Client: The target is a DUF2750 domain-containing protein.

Target sequence: MKELKLSELDDNIEIAKEETSSFYTVGELKREILKFDSEDHFIGQWFTVEKKRWQPCAQSMIESYIDGQSDEMYEDWSERALDCVSESLIDKVQKLLNGAFEGDDATVYWEWDKPVEIDILPKSQ

Starting binder: RKRFSKREYYEAQALRLMKRIAAELFAEYLKENGGDDKNAFFIFELQRADSFEQLREVLEEMRRAFPGNAELQELISALIKIIDLAEQ

Computed backbone of the complex, before any changes:
């Protein structure tokens, strides 16, 4: 996986070090590194903090249900069950799920996503 | 890979902003009164706080370290009170 470089990121991007509860913007971290001669910023892995949205997937929902039932059915039953599931059915179920989950309550989340390399050094004295 | 709820994200934002406010107020104090090693230590410790409890501990230490500055004492006490309310 390609690491992003701190020096190349927009100052408003949010980042955090693994295993911490708080974060910085890129601009804040750059200023701290240049202001303090501390090795702490170089120990551990940094990541972007990114807002994400979970979306329901009707196809996965249906396939998982059929797969979970197959242990109690005869051989090749799941194949036959999947044959009953048309693309039109999946589209209709998907629309219902999209309606139910159009709000932010369960769908919006944030995650530590892309690794960031700290490629900025403290100012030399 | 850690994932956060909306509440957890905004709690982290609140911590970041409180740390920034505390550090900026203390940096203004240093500018007006001259810096020393003790003052630089507190700016570093404020920025390192990784929870409201850790931030409160730094603020309590600062409050004890600067007893003669009434304005700083008042601001520190207000910040600590806000942290205590947030932890309820």
């Amino acid at each position: 996986m390609k690491e992003l470089k701190l020096s190349e990121l927009d100052d408003n991007i949010e980042i955090a070090k693994e295993e911490t509860s708080s974060f910085y913007t890129v601009g804040e971290l750059k200023r701290e590194i240049l202001k303090f001669d501390s090795e702490d910023h170089f120990i551990g892995q940094w990541f972007t903090v990114e807002k994400k949205r979970w979306q329901p997937c009707a196809q996965s929902m249906i396939e998982s249900y059929i797969d979970g039932q197959s242990d109690e059915m005869y051989e090749d039953w799941s194949e036959r069950a999947l044959d009953c599931v048309s693309e039109s059915l999946i589209d209709k179920v998907q629309k219902l799920l999209n309606g139910a989950f159009e709000g932010d309550d369960a769908t919006v989340y944030w995650e530590w996503d892309k690794p960031v390399e700290i490629d900025i050094l403290p100012k030399s004295q | 890979r850690k994932r956060f709820s909306k509440r957890e994200y905004y709690e982290a934002q609140a911590l970041r902003l409180m740390k920034r406010i505390a550090a900026e107020l203390f940096a203004e104090y240093l500018k007006e009164n001259g810096g020393d090693d003790k003052n630089a230590f507190f700016i570093f410790e404020l920025q390192r706080a990784d929870s409201f409890e850790q931030l409160r501990e730094v603020l309590e230490e600062m409050r004890r370290a600067f007893p003669g500055n009434a304005e700083l004492q008042e601001l520190i006490s207000a910040l600590i009170k806000i942290i205590d309310l947030a932890e309820q």

Consultant: All structures here are models, and all effects on binding are predicted from them rather than measured.

Client: What does the binder mutation D50N do?

Consultant: Asp50, in a loop, rests against the target's Thr20 and Ser21 and hydrogen-bonds to Ser21 and Ser22. The mutant scores about level with the start, which remains the running best. Asparagine keeps the Thr20 contact and a bond to Ser21, so the negative charge seems dispensable.

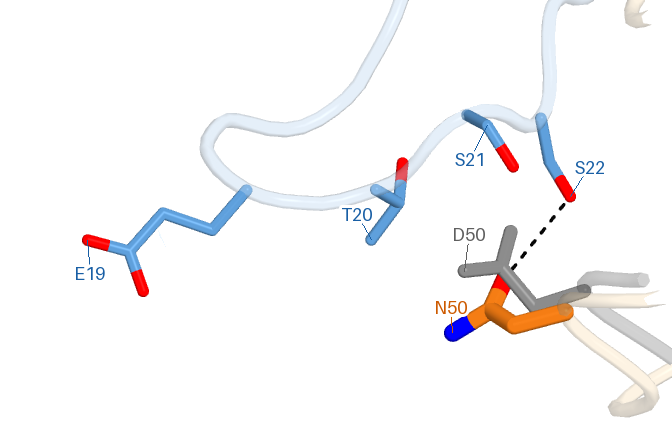
D50N is shown with the old side chain gray, the new one orange, and target residues including Thr20, Ser21 and Ser22 blue. These views use one predicted model apiece and draw its polar contacts as dashes; a bond that most other predictions lack is treated as absent in the text.

Client: And A12P, in the first helix, where alanine touches the target's Phe23?

Consultant: Predicted affinity hardly moves, so alanine stays. The binder shifts, and proline meets the target's Ser21 instead. Contacts gained and lost elsewhere may cancel out.

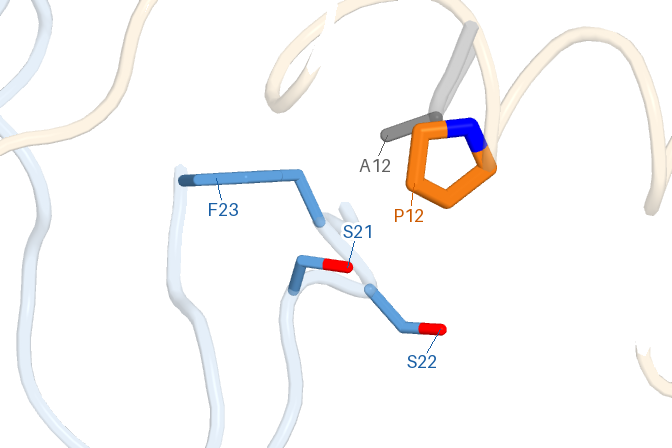
A12P appears beside target residues Ser21, Ser22 and Phe23.

Client: What about Y9K, in the same helix?

Consultant: Tyr9 lies against the target's Phe23, Trp110 and Glu14, and hydrogen-bonds to that glutamate. Predicted affinity falls sharply, and the mutation is dropped. The mutant cannot be placed reliably on the target. Probably a charged, flexible lysine is a poor substitute for a ring among aromatic neighbours.

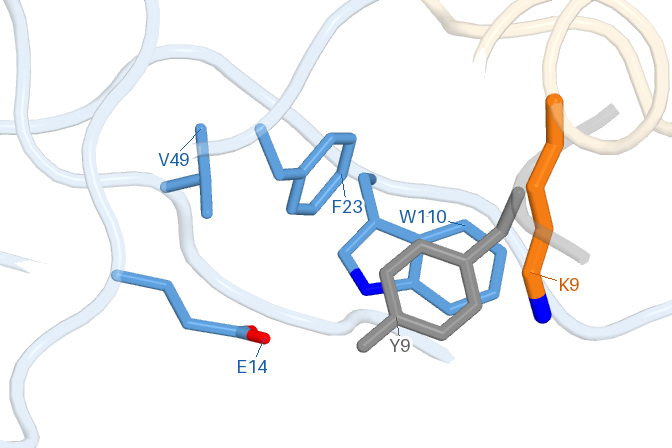
Y9K is drawn with target residues Glu14, Phe23, Val49 and Trp110.

Client: S5G changes a loop serine that only grazes the target's Trp110. Does it matter?

Consultant: The score is essentially unchanged, and serine is retained. Glycine makes similarly faint contact, suggesting that this side chain contributes little.

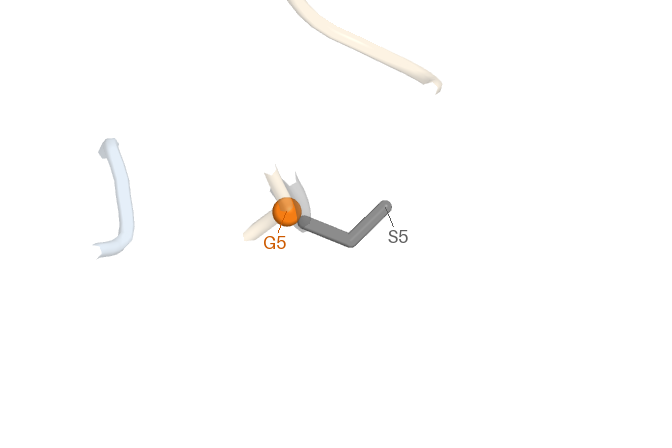
S5G is shown with no target residue near enough to draw.

Client: How do the loop mutations K2N and D50Q fare together?

Consultant: Lys2 touches the target's Trp112 and pairs with its backbone, while Asp50 engages target residues Thr20 through Ser22. The mutant roughly ties the running best and is set aside. Asn2 preserves the backbone pairing, which needs no particular side chain. Gln50 keeps only the Thr20 contact, hinting that the hydrogen bonds there are expendable.

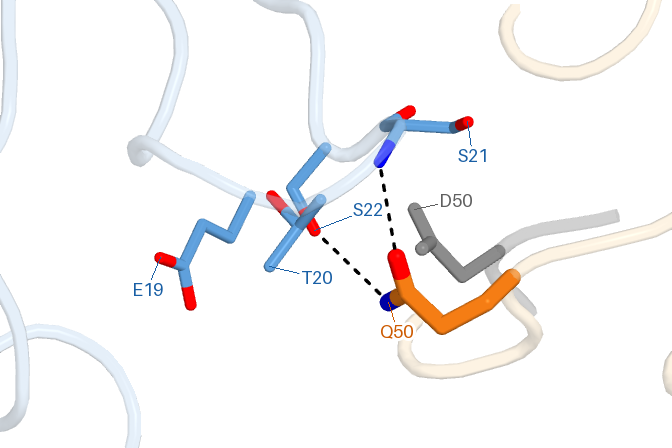
D50Q appears with the target stretch from Glu19 to Ser22.

Client: What happens with Q13R and A23M, both in the first helix?

Consultant: Gln13 hydrogen-bonds to the target's Glu14 and touches its Phe23; the binder's Ala23 has no consistent partner. The pair is predicted to strengthen binding and becomes the running best. Met23 reaches the target's Glu32 and Phe36, while Arg13 only brushes the old partners. The binder's Gln47 also gains hydrogen bonds to target Ser38 and His41. Methionine plausibly fills unused space, though neither mutation is tested alone.

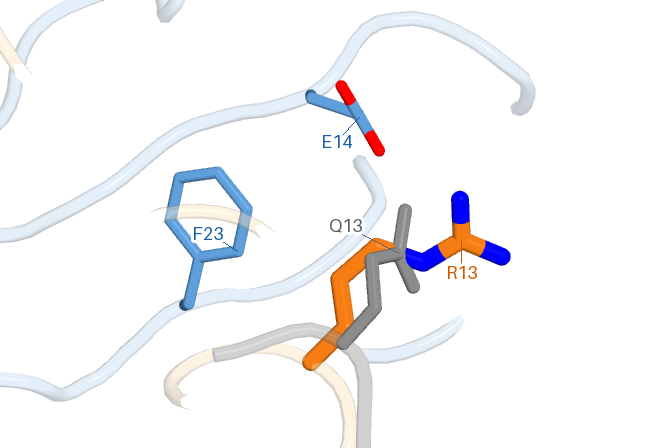
Q13R is shown beside the target's Glu14 and Phe23.

Client: And L15I with A27S, along that helix?

Consultant: Leu15 skims the target's Ser21, and Ala27 sits against its Phe36. Predicted affinity stays about the same, so neither is kept. Ile15 has no lasting contact and Ser27 only grazes Phe36, suggesting that these contacts carry little weight.

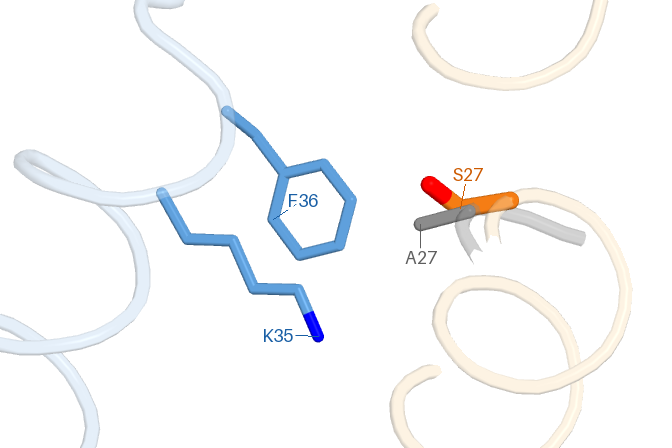
A27S is drawn near the target's Lys35 and Phe36.

Client: K6I and Y9M both change residues lying against the target's Trp110, with Tyr9 also contacting target Glu14 and Phe23. What follows?

Consultant: The mutant scores on a par with the running best, which stands. Both new residues touch Trp110, and Met9 retains Phe23 while losing Glu14. Nonpolar packing may therefore matter more here than tyrosine's hydrogen bond.

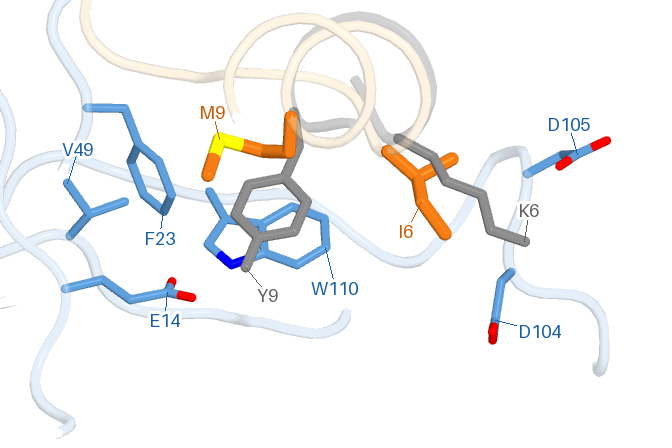
Y9M and K6I appear with target residues including Glu14, Phe23 and Trp110.

Client: R20E reverses a charge in the first helix. What is the effect?

Consultant: Arg20 forms a salt bridge with the target's Glu28 but sits near its Arg31. Predicted affinity rises, making this the running best. Glu20 bridges to Arg31, although it now has Glu28 as a like-charged neighbour. The binder's Arg13 picks up Glu28 and bonds to the backbone of target Phe23. The likely benefit is that both target charges now have partners.

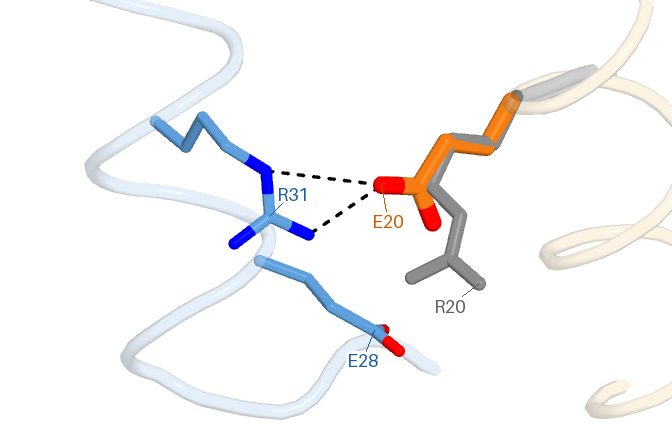
R20E is shown with the target's Glu28 and Arg31.

Client: What about E24Q in the first helix with R48Y in the second?

Consultant: Glu24 makes a salt bridge with the target's Lys35, and Arg48 with its Asp40. This mutant is inferior by the score and is discarded. Gln24 scarcely reaches Lys35, Tyr48 touches Asp40 without pairing charges, and the binder's Gln47 loses target His41. Removing the bridges probably costs something, but their shares cannot be separated.

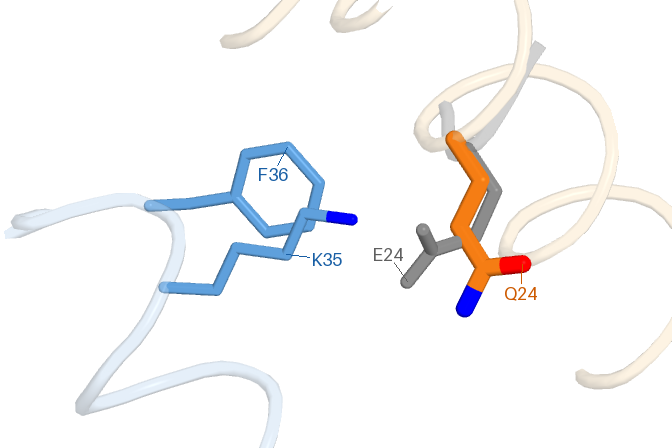
E24Q appears next to the target's Lys35 and Phe36.

Client: How does F4L with Y9L compare?

Consultant: Phe4, in the opening loop, nestles among the target's Phe23, Trp110 and Trp112; Tyr9 shares the first two and bonds to target Glu14. The combination is expected to hurt, so both rings stay. The leucines keep those aromatic partners, but the Glu14 bond disappears. Since the Met9 mutant tolerates that loss, poorer filling by a short, branched leucine at either site seems the likelier cause.

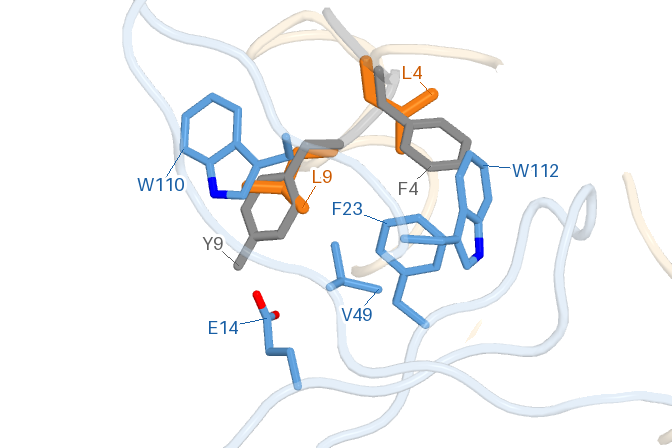
F4L and Y9L are drawn with target residues including Glu14, Phe23, Trp110 and Trp112.

Client: And A12T?

Consultant: Ala12 now touches the target's Ser22 and Phe23, with a hydrogen bond between its backbone and Phe23's. Threonine scores below the running best and is not adopted. It adds contact with target Ser21 but loses that bond. Its branched side chain may disturb the close approach; the tolerated proline belongs to an earlier design without this bond.

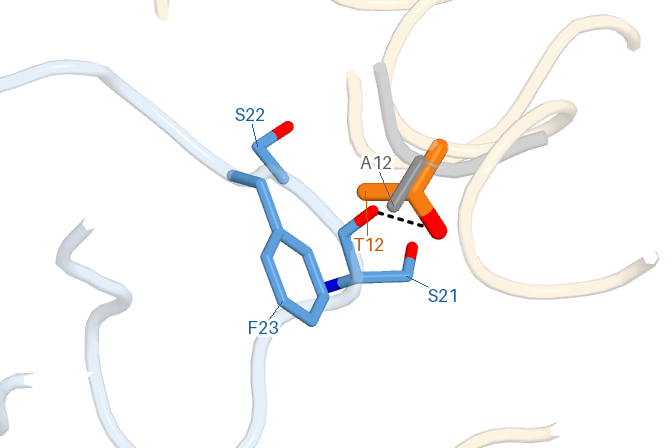
A12T is shown against the target's Ser21, Ser22 and Phe23.

Client: What do K6P and R16Q do in the first helix?

Consultant: Lys6 leans on the target's Trp110. Arg16 touches target Phe23 and Tyr24 and forms salt bridges with Glu28 and Glu32. The mutant is superior by the score and takes over as the running best. Pro6 keeps the Trp110 contact, while Gln16 keeps both aromatic partners and trades the bridges for a hydrogen bond to Tyr24. The binder's Arg13 gains a bridge to target Glu14. Proline often suits a helix's start, and glutamine may fit more neatly, but either could be responsible.

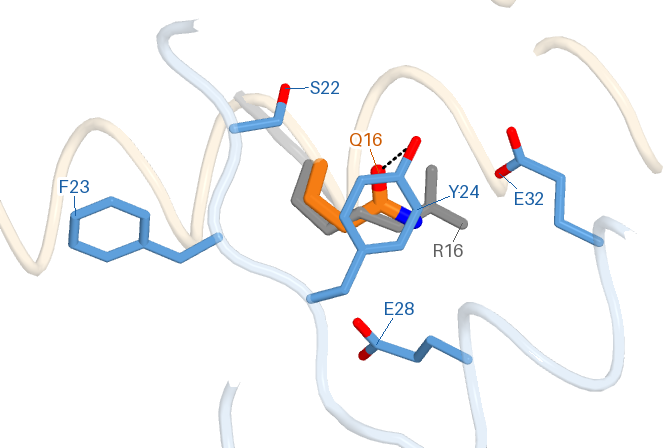
R16Q appears with target residues including Phe23, Tyr24, Glu28 and Glu32.

Client: What about F44E in the second helix with K81R in the fourth?

Consultant: Phe44 only brushes the target's Asp40, and Lys81 has no regular partner. No appreciable change in binding is predicted, and neither mutation is carried forward. Neither new residue engages the target consistently, which probably explains the indifference.

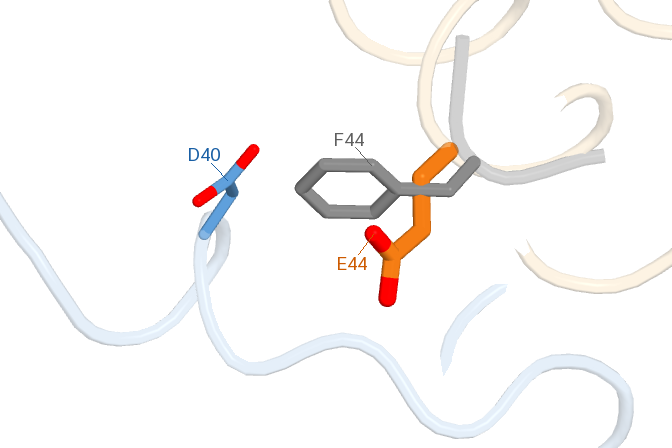
F44E is drawn with the target's Asp40.

Client: And Y9P with D50T?

Consultant: Tyr9 still contacts the target's Glu14, Phe23 and Trp110, and Asp50 its Thr20 and Ser21. The pair is predicted to weaken binding greatly and is rejected. No dependable bound arrangement emerges, so new contacts are unknown. Proline is the likelier culprit, since it removes the ring and may distort the helix, whereas position 50 tolerates other substitutions.

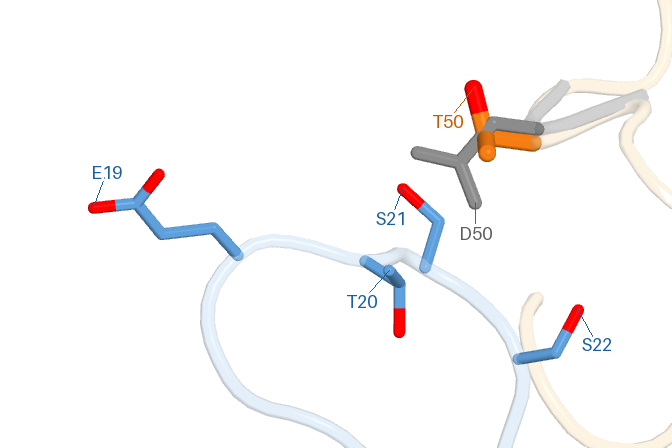
D50T is overlaid on the earlier design's pose beside target residues Glu19 to Ser22.

Client: How does R3Y with Q16M turn out?

Consultant: Arg3, in the opening loop, touches the target's Tyr109 and forms a salt bridge with its Glu111. Gln16 contacts target Phe23 and bonds to Tyr24. The mutant scores far below the running best, which is retained. Tyr3 touches both partners without the bridge, and Met16 keeps only packing against Tyr24. The binder's Ala12 also loses its backbone bond to Phe23. These polar losses together may explain the drop.

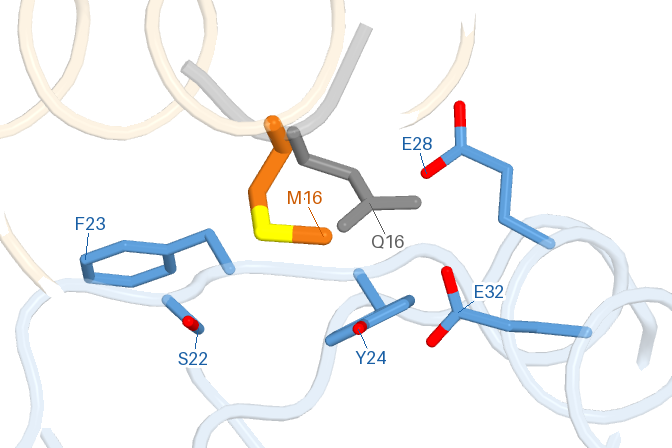
Q16M is shown with target residues including Phe23 and Tyr24.

Client: What happens with R1Q and Q47Y?

Consultant: Arg1, at the chain's tip, skims the target's Trp112 and Asp113. Gln47, in the second helix, hydrogen-bonds to target Glu32, Ser38 and His41. Predicted affinity falls, so both are left behind. Gln1 gains contacts with target Glu111 and Trp112. Tyr47 lies against target Glu32, Asp40 and His41 but bonds only to His41, suggesting that a bulky ring cannot reproduce the amide's network.

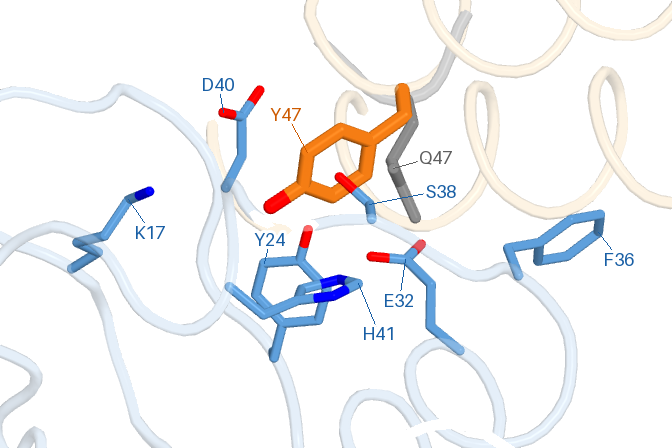
Q47Y appears among target residues including Glu32, Ser38, Asp40 and His41.

Client: F4Y adds a hydroxyl to the ring that meets the target's Phe23, Trp110 and Trp112. What does that do?

Consultant: It is expected to hurt, and phenylalanine stays. Tyr4 keeps those partners, reaches target Val49 and hydrogen-bonds to Trp112, so its own contacts do not explain the result. The cost may lie elsewhere, as the binder's Ala12 and Gln47 lose bonds to target Phe23 and His41, respectively.

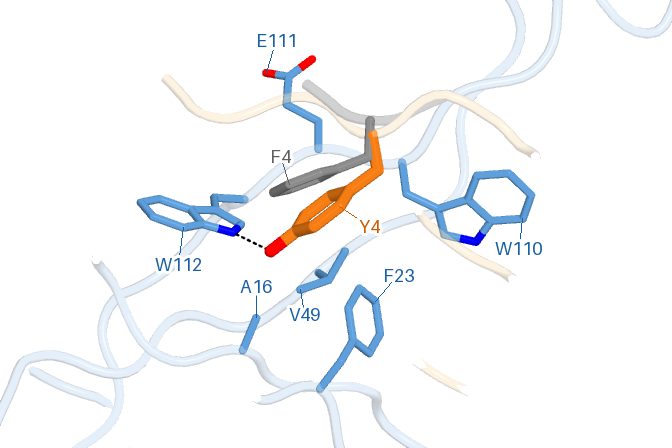
F4Y is drawn with target residues including Phe23, Val49, Trp110 and Trp112.

Client: Which design is best overall?

Consultant: The one carrying K6P, Q13R, R16Q, R20E and A23M. It scores far above the start, and its interface is modelled with confidence.

Its sequence is: RKRFSPREYYEARALQLMKEIAMELFAEYLKENGGDDKNAFFIFELQRADSFEQLREVLEEMRRAFPGNAELQELISALIKIIDLAEQ

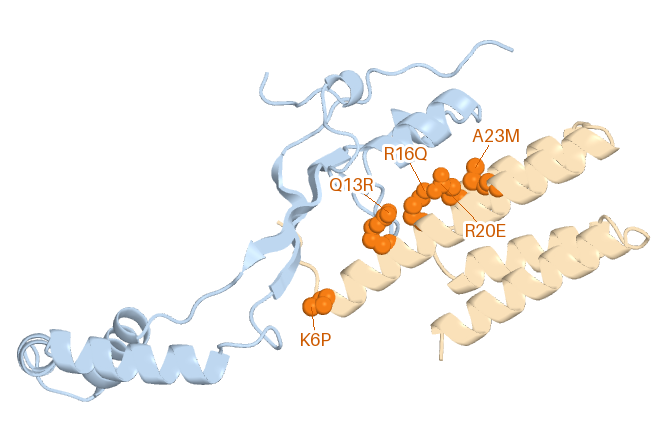
The final complex shows the target in pale blue, the binder in pale orange, and side chains that differ from the start as orange spheres.

Client: So what does this target want from a binder?

Consultant: The predictions favor substantial nonpolar side chains against the target's Phe23, Trp110 and Trp112. The binder's Phe4 and Tyr9 supply these, with methionine apparently acceptable at 9. Nearby, its opening loop pairs with the target backbone, Arg3 meets target Glu111, and a small Ala12 lets the helix sit close.

They also favor matched charges: binder Arg13 with target Glu14 and Glu28, binder Glu20 and Glu24 with target Arg31 and Lys35, and binder Arg48 with target Asp40. Glutamines at binder positions 16 and 47 provide hydrogen bonds, while Pro6 and Met23 cover the target's Trp110 and Phe36. Many of these preferences come from paired mutations, so they are less certain than the one for Glu20.

The predictions argue against lysine or probably proline at binder position 9, tyrosine at 4, leucines at both 4 and 9, and threonine at 12. They also discourage giving up the polar pairings at 3 and 16, at 24 and 48, or at 47. Positions 5, 15, 27, 44, 50 and 81 appear more forgiving.